The site on this FimD/PapC C-terminal domain-containing protein from Morganellaceae poses a problem of mixed chemistry. Its strands and loops intersperse nonpolar side chains with threonines, lysines and other polar groups, so a binder has to cover hydrophobic surface while compensating the polar atoms it shields from water. All structures and outcomes here are computed rather than measured, with each effect reflecting how a predicted interface is rated.

Target sequence: MKKGYKLLITLKTPDNKEIPLGAKATMGGDTEYLVSNFNTLYFIADKEKGDIRVTWKQDGNMQQCIIRYDITGTLPTNGIYITKLNCQREI

Starting nanobody (VHH): QVQLVESGGGPVEAGGSLRLSCAASGRTSSIETMAWFRQAPGKEREFLSVLYWSTGSTSIADSVKGRFTMSRDPAKITVYLQMNGLKPEDTAVYYCAADEAYILGPVSLSYLFDDWGQGTQVTVSS

Folding the sequences together gives this model.
């Protein structure tokens, strides 16, 4: 049986700007997920908590932010953990 | 659109108590997270407490733990902040915030909340 936590994440940044459609999200494995419209990310995680790295190109420059999630003790809706999380920019 | 209206603020003497209310109206059926913040003059907006509607669970900031308690009215979309043992440093505008999402991250970041009331003034005299 595959073990995974299905996350549906609305991403927020301090400046409230949209992350471009197609930004790539990963936890360091081979699997990459794509950010969709309205800063929405569907991500299947192995653990209840961890860090997701989101990267994209903007005007030729690589941009990045980190999602630190912890769904411990939360309730899924129809098998999906629906939440809103900060994506913290890295320098 | 959701409208939030805070009430119950006003002047109070140190050591006194106030109960703030926040009533939601409009498209309230989708509200999941509600929170109290405050902002004193010249300071950043400070998180006080959060309630998750689906579970009824609450959490309160360490700075006011033991004095402030958040609760809800199960019959309507209304939350309360009971404030006991008030001090002059509790003087601030108190804000209610709400969101459709189960906000996890972290709730102290006010920009995660989409809906805000206009605030109610609490003034604690010595």
């Amino acid at each position: 049986m595959k073990k995974g936590y299905k996350l549906l994440i609305t991403l927020k940044t301090p400046d409230n700007k949209e992350i471009p459609l197609g930004a790539k999200a990963t936890m360091g494995g081979d699997t990459e997920y794509l950010v969709s419209n309205f800063n929405t990310l569907y991500f299947i995680a192995d653990k209840e908590k961890g860090d997701i790295r989101v990267t994209w190109k903007q005007d030729g420059n690589m941009q990045q932010c980190i999602i630190r999630y912890d769904i411990t003790g939360t309730l899924p809706t129809n098998g999906i953990y629906i939440t809103k999380l900060n994506c913290q920019r890295e320098i | 659109q959701v409208q939030l209206v805070e009430s119950g603020g006003g002047p109070v003497e140190a050591g006194g108590s106030l109960r703030l209310s926040c009533a939601a109206s409009g498209r309230t059926s989708s509200i999941e997270t509600m929170a109290w913040f405050r902002q004193a003059p010249g300071k950043e907006r400070e998180f006080l407490s959060v309630l998750y509607w689906s579970t009824g669970s609450t959490s309160i900031a360490d700075s006011v733990k033991g004095r402030f308690t958040m609760s809800r009215d199960p019959a309507k979309i209304t939350v309360y902040l009971q404030m006991n043992g008030l001090k002059p440093e509790d003087t601030a505008v108190y804000y209610c915030a709400a969101d459709e999402a189960y906000i996890l991250g972290p709730v102290s970041l006010s920009y995660l909340f989409d809906d805000w009331g206009q605030g109610t003034q609490v003034t604690v005299s010595s």

Numbering is sequential along each chain and follows no antibody scheme. The starting nanobody engages mostly through CDR3, which lies along target residues T83 to N86 and pairs its own D99 and D114 with target lysines. Each candidate is built on the current lead, the best design so far, and compared with it.

## Candidate 1: position 104

The substitution is L to F at position 104 of CDR3, where leucine rests against target I71, T74 and T83 and shares a backbone hydrogen bond with target K84. The candidate underperforms in silico. No reliable complex is predicted, so the reason is uncertain, but a rigid ring may be too bulky here.

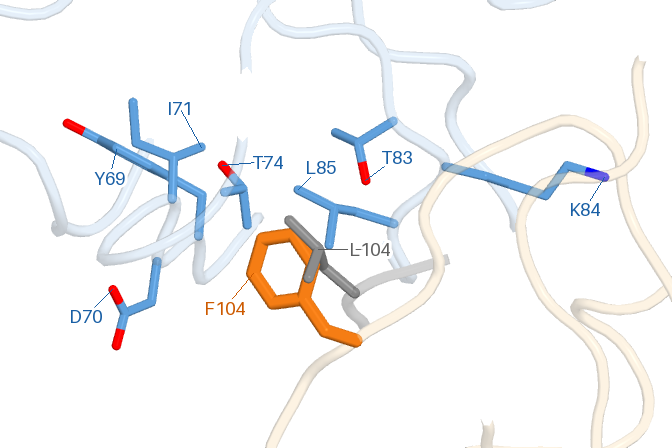
L to F at position 104, with the old side chain gray, the new one orange, and target residues including I71, T74 and T83 blue. Throughout, dashed lines are the polar contacts of just the one model drawn; the text counts only contacts that most of the models share.

## Candidate 2: positions 103, 105 and 112

CDR3 receives I to F at position 103, G to A at position 105 and L to D at position 112. I103 touches target K84, G105 bonds to the backbone of target N86, and L112 contacts target K12, K84 and N86. This combination scores below the current lead. It yields no dependable placement on the target, and no single substitution can be blamed.

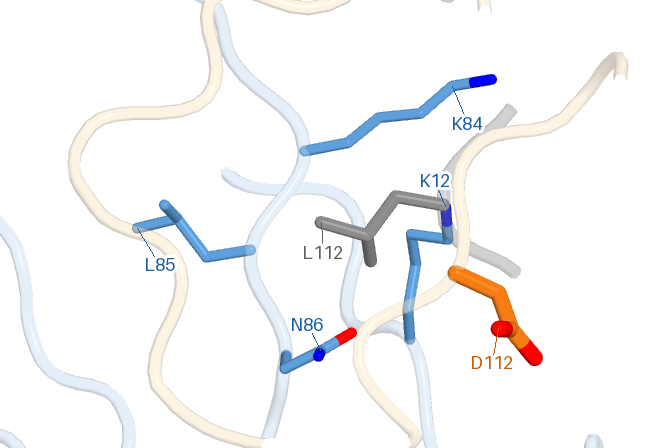
L to D at position 112, beside target K12, K84 and N86.

## Candidate 3: position 102

Y to F at position 102 removes the hydroxyl from a CDR3 residue that leans on target T74 and hydrogen-bonds through its backbone to target T83. The modelled interface deteriorates. The geometry is too uncertain to show why, though the ring alone appears insufficient.

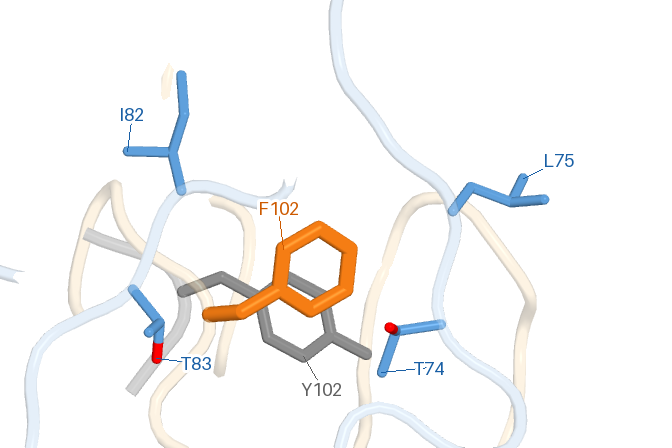
Y to F at position 102, near target T74, L75 and T83.

## Candidate 4: position 102

Y to L at position 102 replaces the same tyrosine, in contact with target T74 and T83, with a smaller aliphatic residue. The candidate comes out ahead in the prediction and becomes the current lead.

L102 nestles among target T74, Y81 and T83, and its backbone pairs with that of target I82 and K84. In CDR2, Y52 and T55 gain contacts with target T74 and G73 respectively, while some CDR3 contacts lapse, including the bond from G105 to target N86. Leucine probably fits where a ring is awkward, letting the main chains approach.

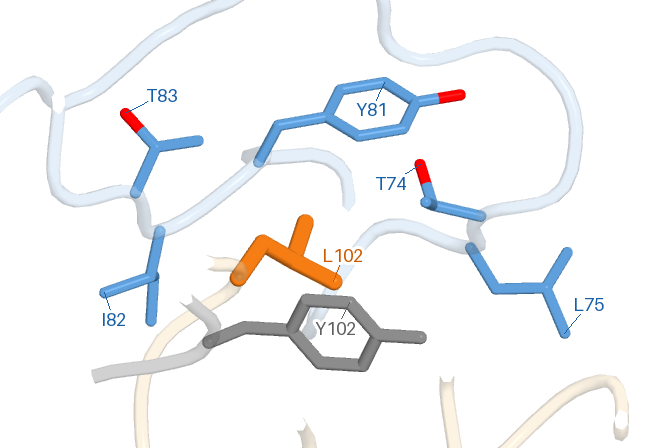
Y to L at position 102, among target T74, Y81, I82 and T83.

## Candidate 5: positions 101, 107 and 111

The CDR3 substitutions are A to V at position 101, V to E at position 107 and Y to W at position 111. A101 touches target T83 and K84, V107 has no lasting partner, and Y111 covers target K12, T13 and P14 while hydrogen-bonding to target N86. Together they are predicted to be beneficial, and all are carried forward.

V101 additionally reaches target I82, W111 trades the hydrogen bond for packing against target N86, and E107 stays free. Broader nonpolar contact may explain the gain, though the contributions cannot be separated.

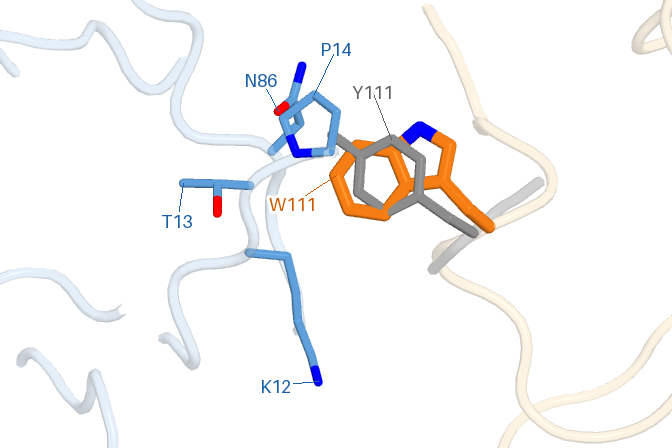
Y to W at position 111, with target K12, T13, P14 and N86.

## Candidate 6: position 102

L to Q at position 102 puts an amide where leucine meets target T74, Y81 and T83. The result scores far below the current lead. Q102 retains only a backbone bond to target T83, and CDR2 loses contacts with target G73 and T74. A polar tip seems poorly suited to this patch of methyl groups and aromatic surface.

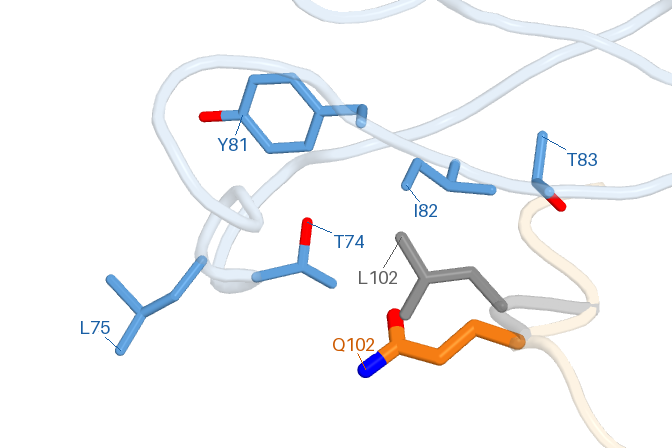
L to Q at position 102, near target T74, Y81 and T83.

## Candidate 7: positions 52, 111 and 112

This candidate combines Y to H at position 52, W to M at position 111 and L to S at position 112. Y52 in CDR2 touches target T74, W111 covers target K12 to P14 and N86, and L112 contacts target K12 and K84. It underperforms badly in silico, with no trustworthy arrangement of the chains. Every side chain shrinks, so lost packing is a plausible collective cause.

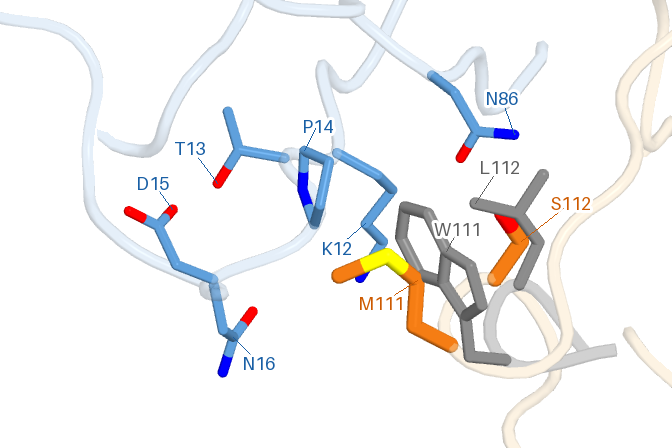
W to M at position 111 and L to S at position 112, with target K12, T13, P14 and N86.

## Candidate 8: position 54

S to R at position 54 lengthens a CDR2 residue that only grazes target L75. The modelled interface improves, and arginine is kept. R54 lies against target L75 and hydrogen-bonds to target T77 and the backbone of target L75 and P76. Its reach and its multiple donors probably suit the exposed oxygens of this loop.

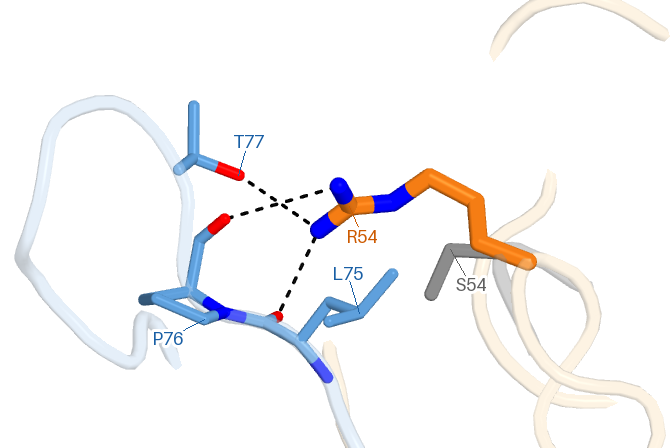
S to R at position 54, beside target L75, P76 and T77.

## Candidate 9: positions 34, 57 and 111

Here M to Y at position 34 accompanies S to Y at position 57 and W to F at position 111. M34 in CDR1 has no persistent target contact, S57 in CDR2 touches target G73, and W111 covers target K12 to P14 and N86. The candidate outperforms the current lead in silico and replaces it.

Y57 extends to target T72, F111 keeps the partners tryptophan had, and Y34 remains off the interface. Wider coverage of the target loop could be responsible, but no substitution is isolated.

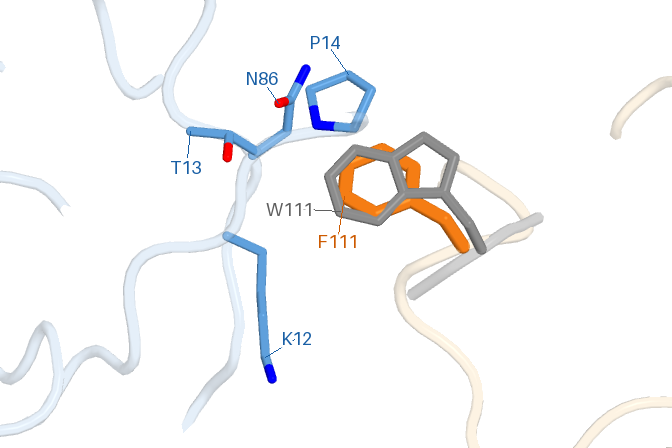
W to F at position 111, with target K12, T13, P14 and N86.

## Candidate 10: position 100

E to S at position 100 removes a CDR3 charge that has no regular partner on the target. The change is predicted to be neutral and is not adopted. Serine also finds no partner, suggesting that this side chain matters little to the interface.

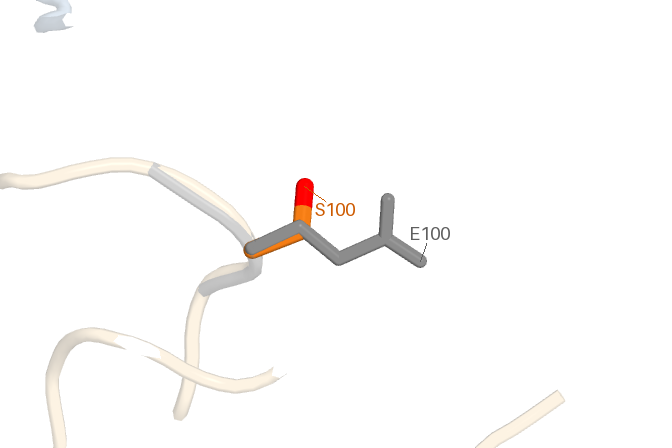
E to S at position 100, with no target residue close enough to draw.

## Candidate 11: position 103

I to N at position 103 alters the CDR3 residue lying against target K84. This comes out behind in the prediction. N103 merely brushes target T83 and K84, and binder D99 stops packing on that lysine, although binder L104 gains contacts. Isoleucine is probably the better match for the hydrocarbon stem of lysine.

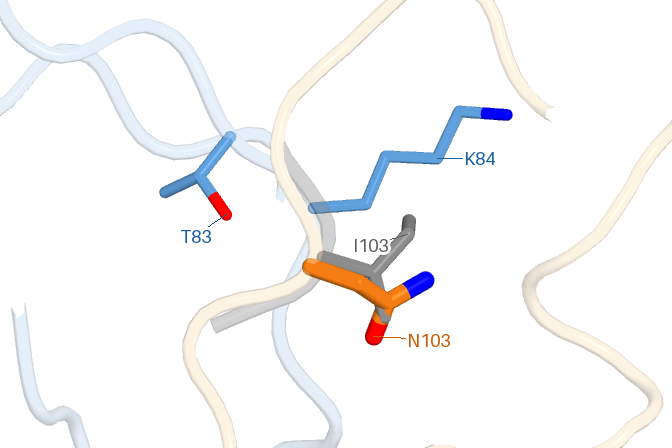
I to N at position 103, beside target T83 and K84.

## Candidate 12: position 52

Y to T at position 52 exchanges the CDR2 ring resting on target T74 for a short polar side chain. The modelled interface deteriorates sharply. T52 hydrogen-bonds to the backbone of target G73 but leaves T74, and binder L102 loses target Y81. The new bond apparently cannot replace a ring that may also help seat CDR3.

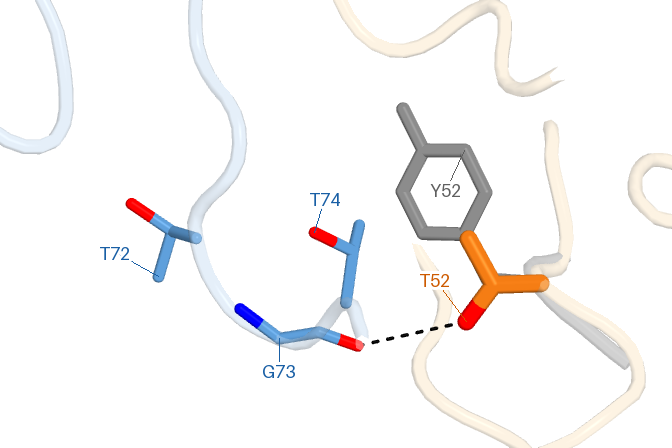
Y to T at position 52, near target T72, G73 and T74.

## Candidate 13: positions 103, 104 and 111

The substitutions are I to F at position 103, L to Q at position 104 and F to Y at position 111. I103 touches target K84, L104 meets target I71 and T83, and F111 covers target K12 to P14 and N86. The set is predicted to be strongly deleterious.

F103 moves onto target I71, T74, Y81 and T83, Q104 makes only glancing contacts, and Y111 adds a hydrogen bond to target N86. With position 103 taking over its neighbour's partners, the loop may have slipped out of register.

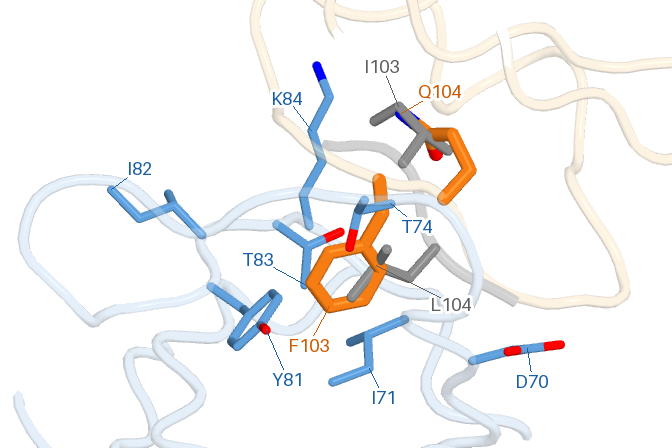
L to Q at position 104 and I to F at position 103, among target I71, T74, Y81, T83 and K84.

## Candidate 14: position 55

T to S at position 55 trims a methyl from a CDR2 residue that spans target G73 to L75. The candidate scores about level with the current lead, which stays. S55 preserves the hydrogen bond to the backbone of target G73 and the contact with target L75, so the packing it gives up seems dispensable.

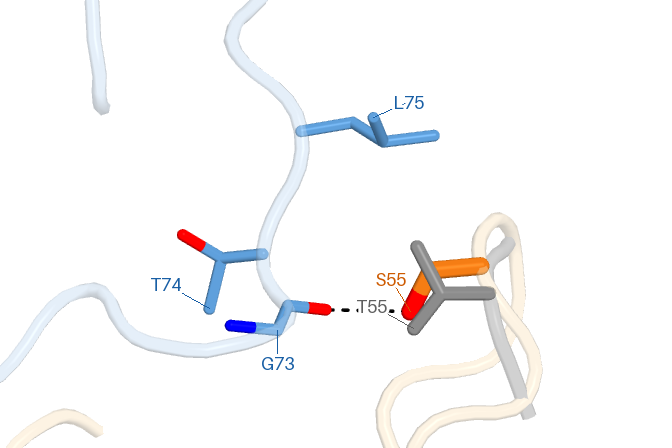
T to S at position 55, beside target G73, T74 and L75.

## Candidate 15: position 102

L to V at position 102 shortens the side chain held among target T74, Y81 and T83. It comes out far behind in the prediction. V102 packs only against target T74 and loses the backbone bond to target I82. Hydrophobicity alone appears inadequate without the reach of leucine.

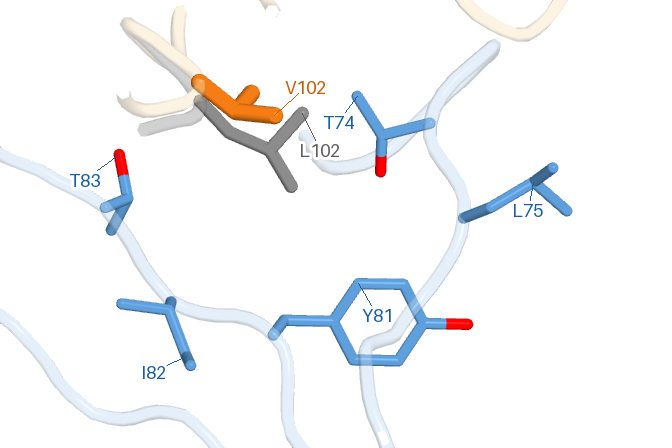
L to V at position 102, near target T74, Y81, I82 and T83.

## Candidate 16: positions 54, 101 and 111

R to S at position 54 comes with V to G at position 101 and F to Y at position 111. R54 engages target L75 to T77, V101 lies on target I82 to K84, and F111 covers target K12 to P14 and N86. The candidate underperforms by a wide margin in silico.

S54 scarcely reaches target L75, G101 disengages, and binder L102 loses its bond to target I82. These losses presumably outweigh the hydrogen bonds that Y111 adds to target K12, T13 and N86.

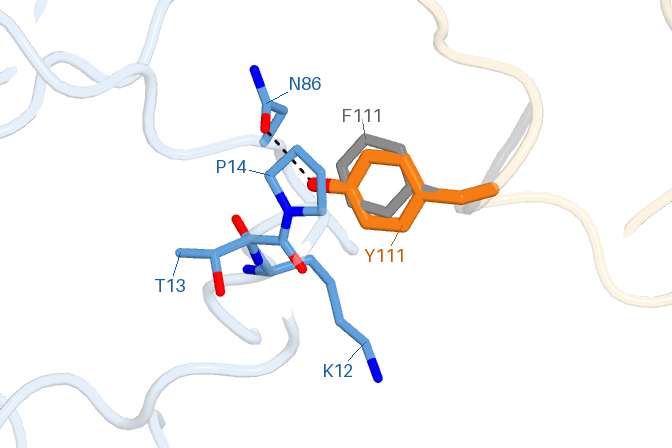
F to Y at position 111, with target K12, T13, P14 and N86.

## Candidate 17: position 108

S to R at position 108 adds a charge at a CDR3 position with no sustained target contact. The design scores above the current lead and takes its place. R108 has no stable target partner either, but binder G105 now bonds to the backbone of target D70, binder P106 meets target Y69, and binder E107 hydrogen-bonds to target N86. The effect is probably indirect, through the shape of the loop.

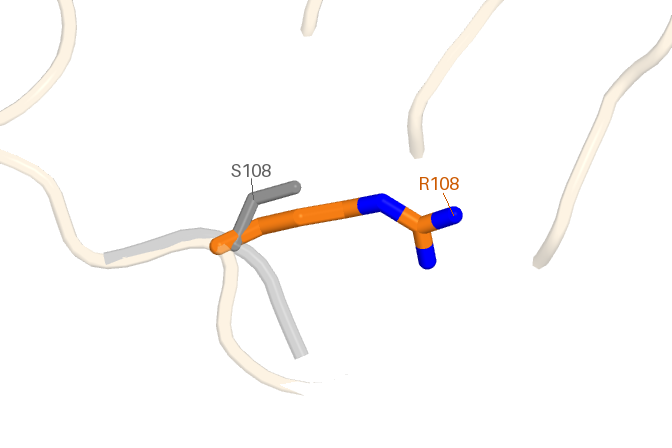
S to R at position 108, with no target residue near enough to show.

## Candidate 18: position 52

Y to S at position 52 leaves a small hydroxyl side chain in place of the ring on target T74. The substitution is predicted to be highly deleterious. S52 loses touch with the target, and binder G105 and P106 release target D70 and Y69 as binder L104 shifts. As with threonine, the disturbance reaches CDR3, suggesting that tyrosine supports both loops.

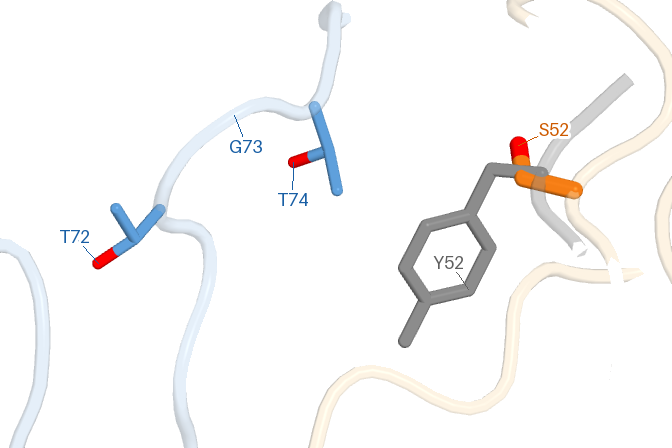
Y to S at position 52, near target T72, G73 and T74.

## Candidate 19: position 109

L to A at position 109 truncates a CDR3 side chain that touches target N86. The modelled interface fares about the same, and leucine stays. A109 gives up the contact, while binder E107 gains a hydrogen bond to target Q88 that may compensate.

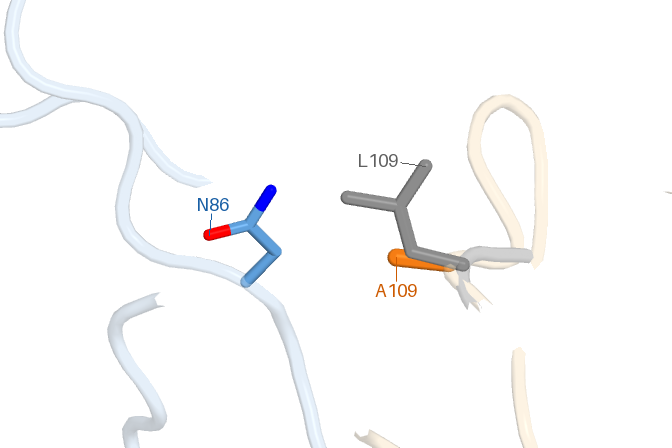
L to A at position 109, beside target N86.

## The resulting design and what the predictions favor

Candidate 17 is the best overall, scoring far above the start with a confidently predicted interface. It carries Y34, R54, Y57, V101, L102, E107, R108 and F111.

Final sequence: QVQLVESGGGPVEAGGSLRLSCAASGRTSSIETYAWFRQAPGKEREFLSVLYWRTGYTSIADSVKGRFTMSRDPAKITVYLQMNGLKPEDTAVYYCAADEVLILGPERLSFLFDDWGQGTQVTVSS

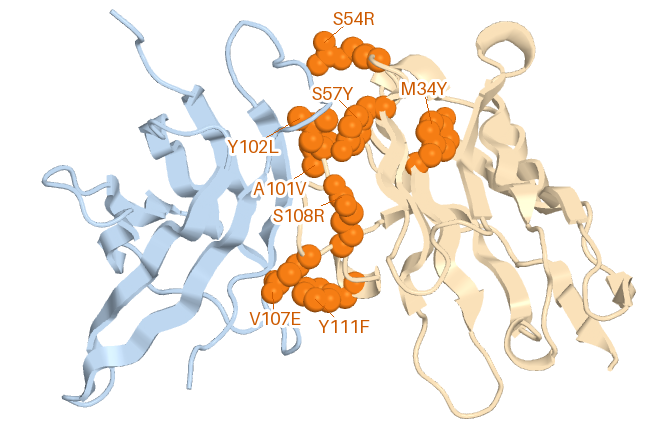
The whole final complex, with the target pale blue, the binder pale orange, and side chains that differ from the start as orange spheres.

The predictions favor an aliphatic CDR3 stretch from positions 101 to 104, paired by its backbone with the target strand at I82 to K84. The clearest preference is leucine at 102, where aromatic, shorter and polar alternatives all do worse. Isoleucine is preferred to asparagine at 103, and leucine to phenylalanine at 104.

In CDR2, they favor tyrosine at 52 against target T74 and a long hydrogen-bond donor, arginine, at 54 for target L75 to T77. Arginine at CDR3 position 108 appears to help indirectly. The best model also has rings at 57 and 111, leucine at 112, and aspartates at 99 and 114 paired with target K84, though none of these is tested alone. Positions 55, 100 and 109 tolerate the smaller residues tried.

The changes to avoid, by these predictions, are shrinking position 52, adding rings or amides at 102 to 104, and sacrificing well-fitted nonpolar packing for an extra hydrogen bond.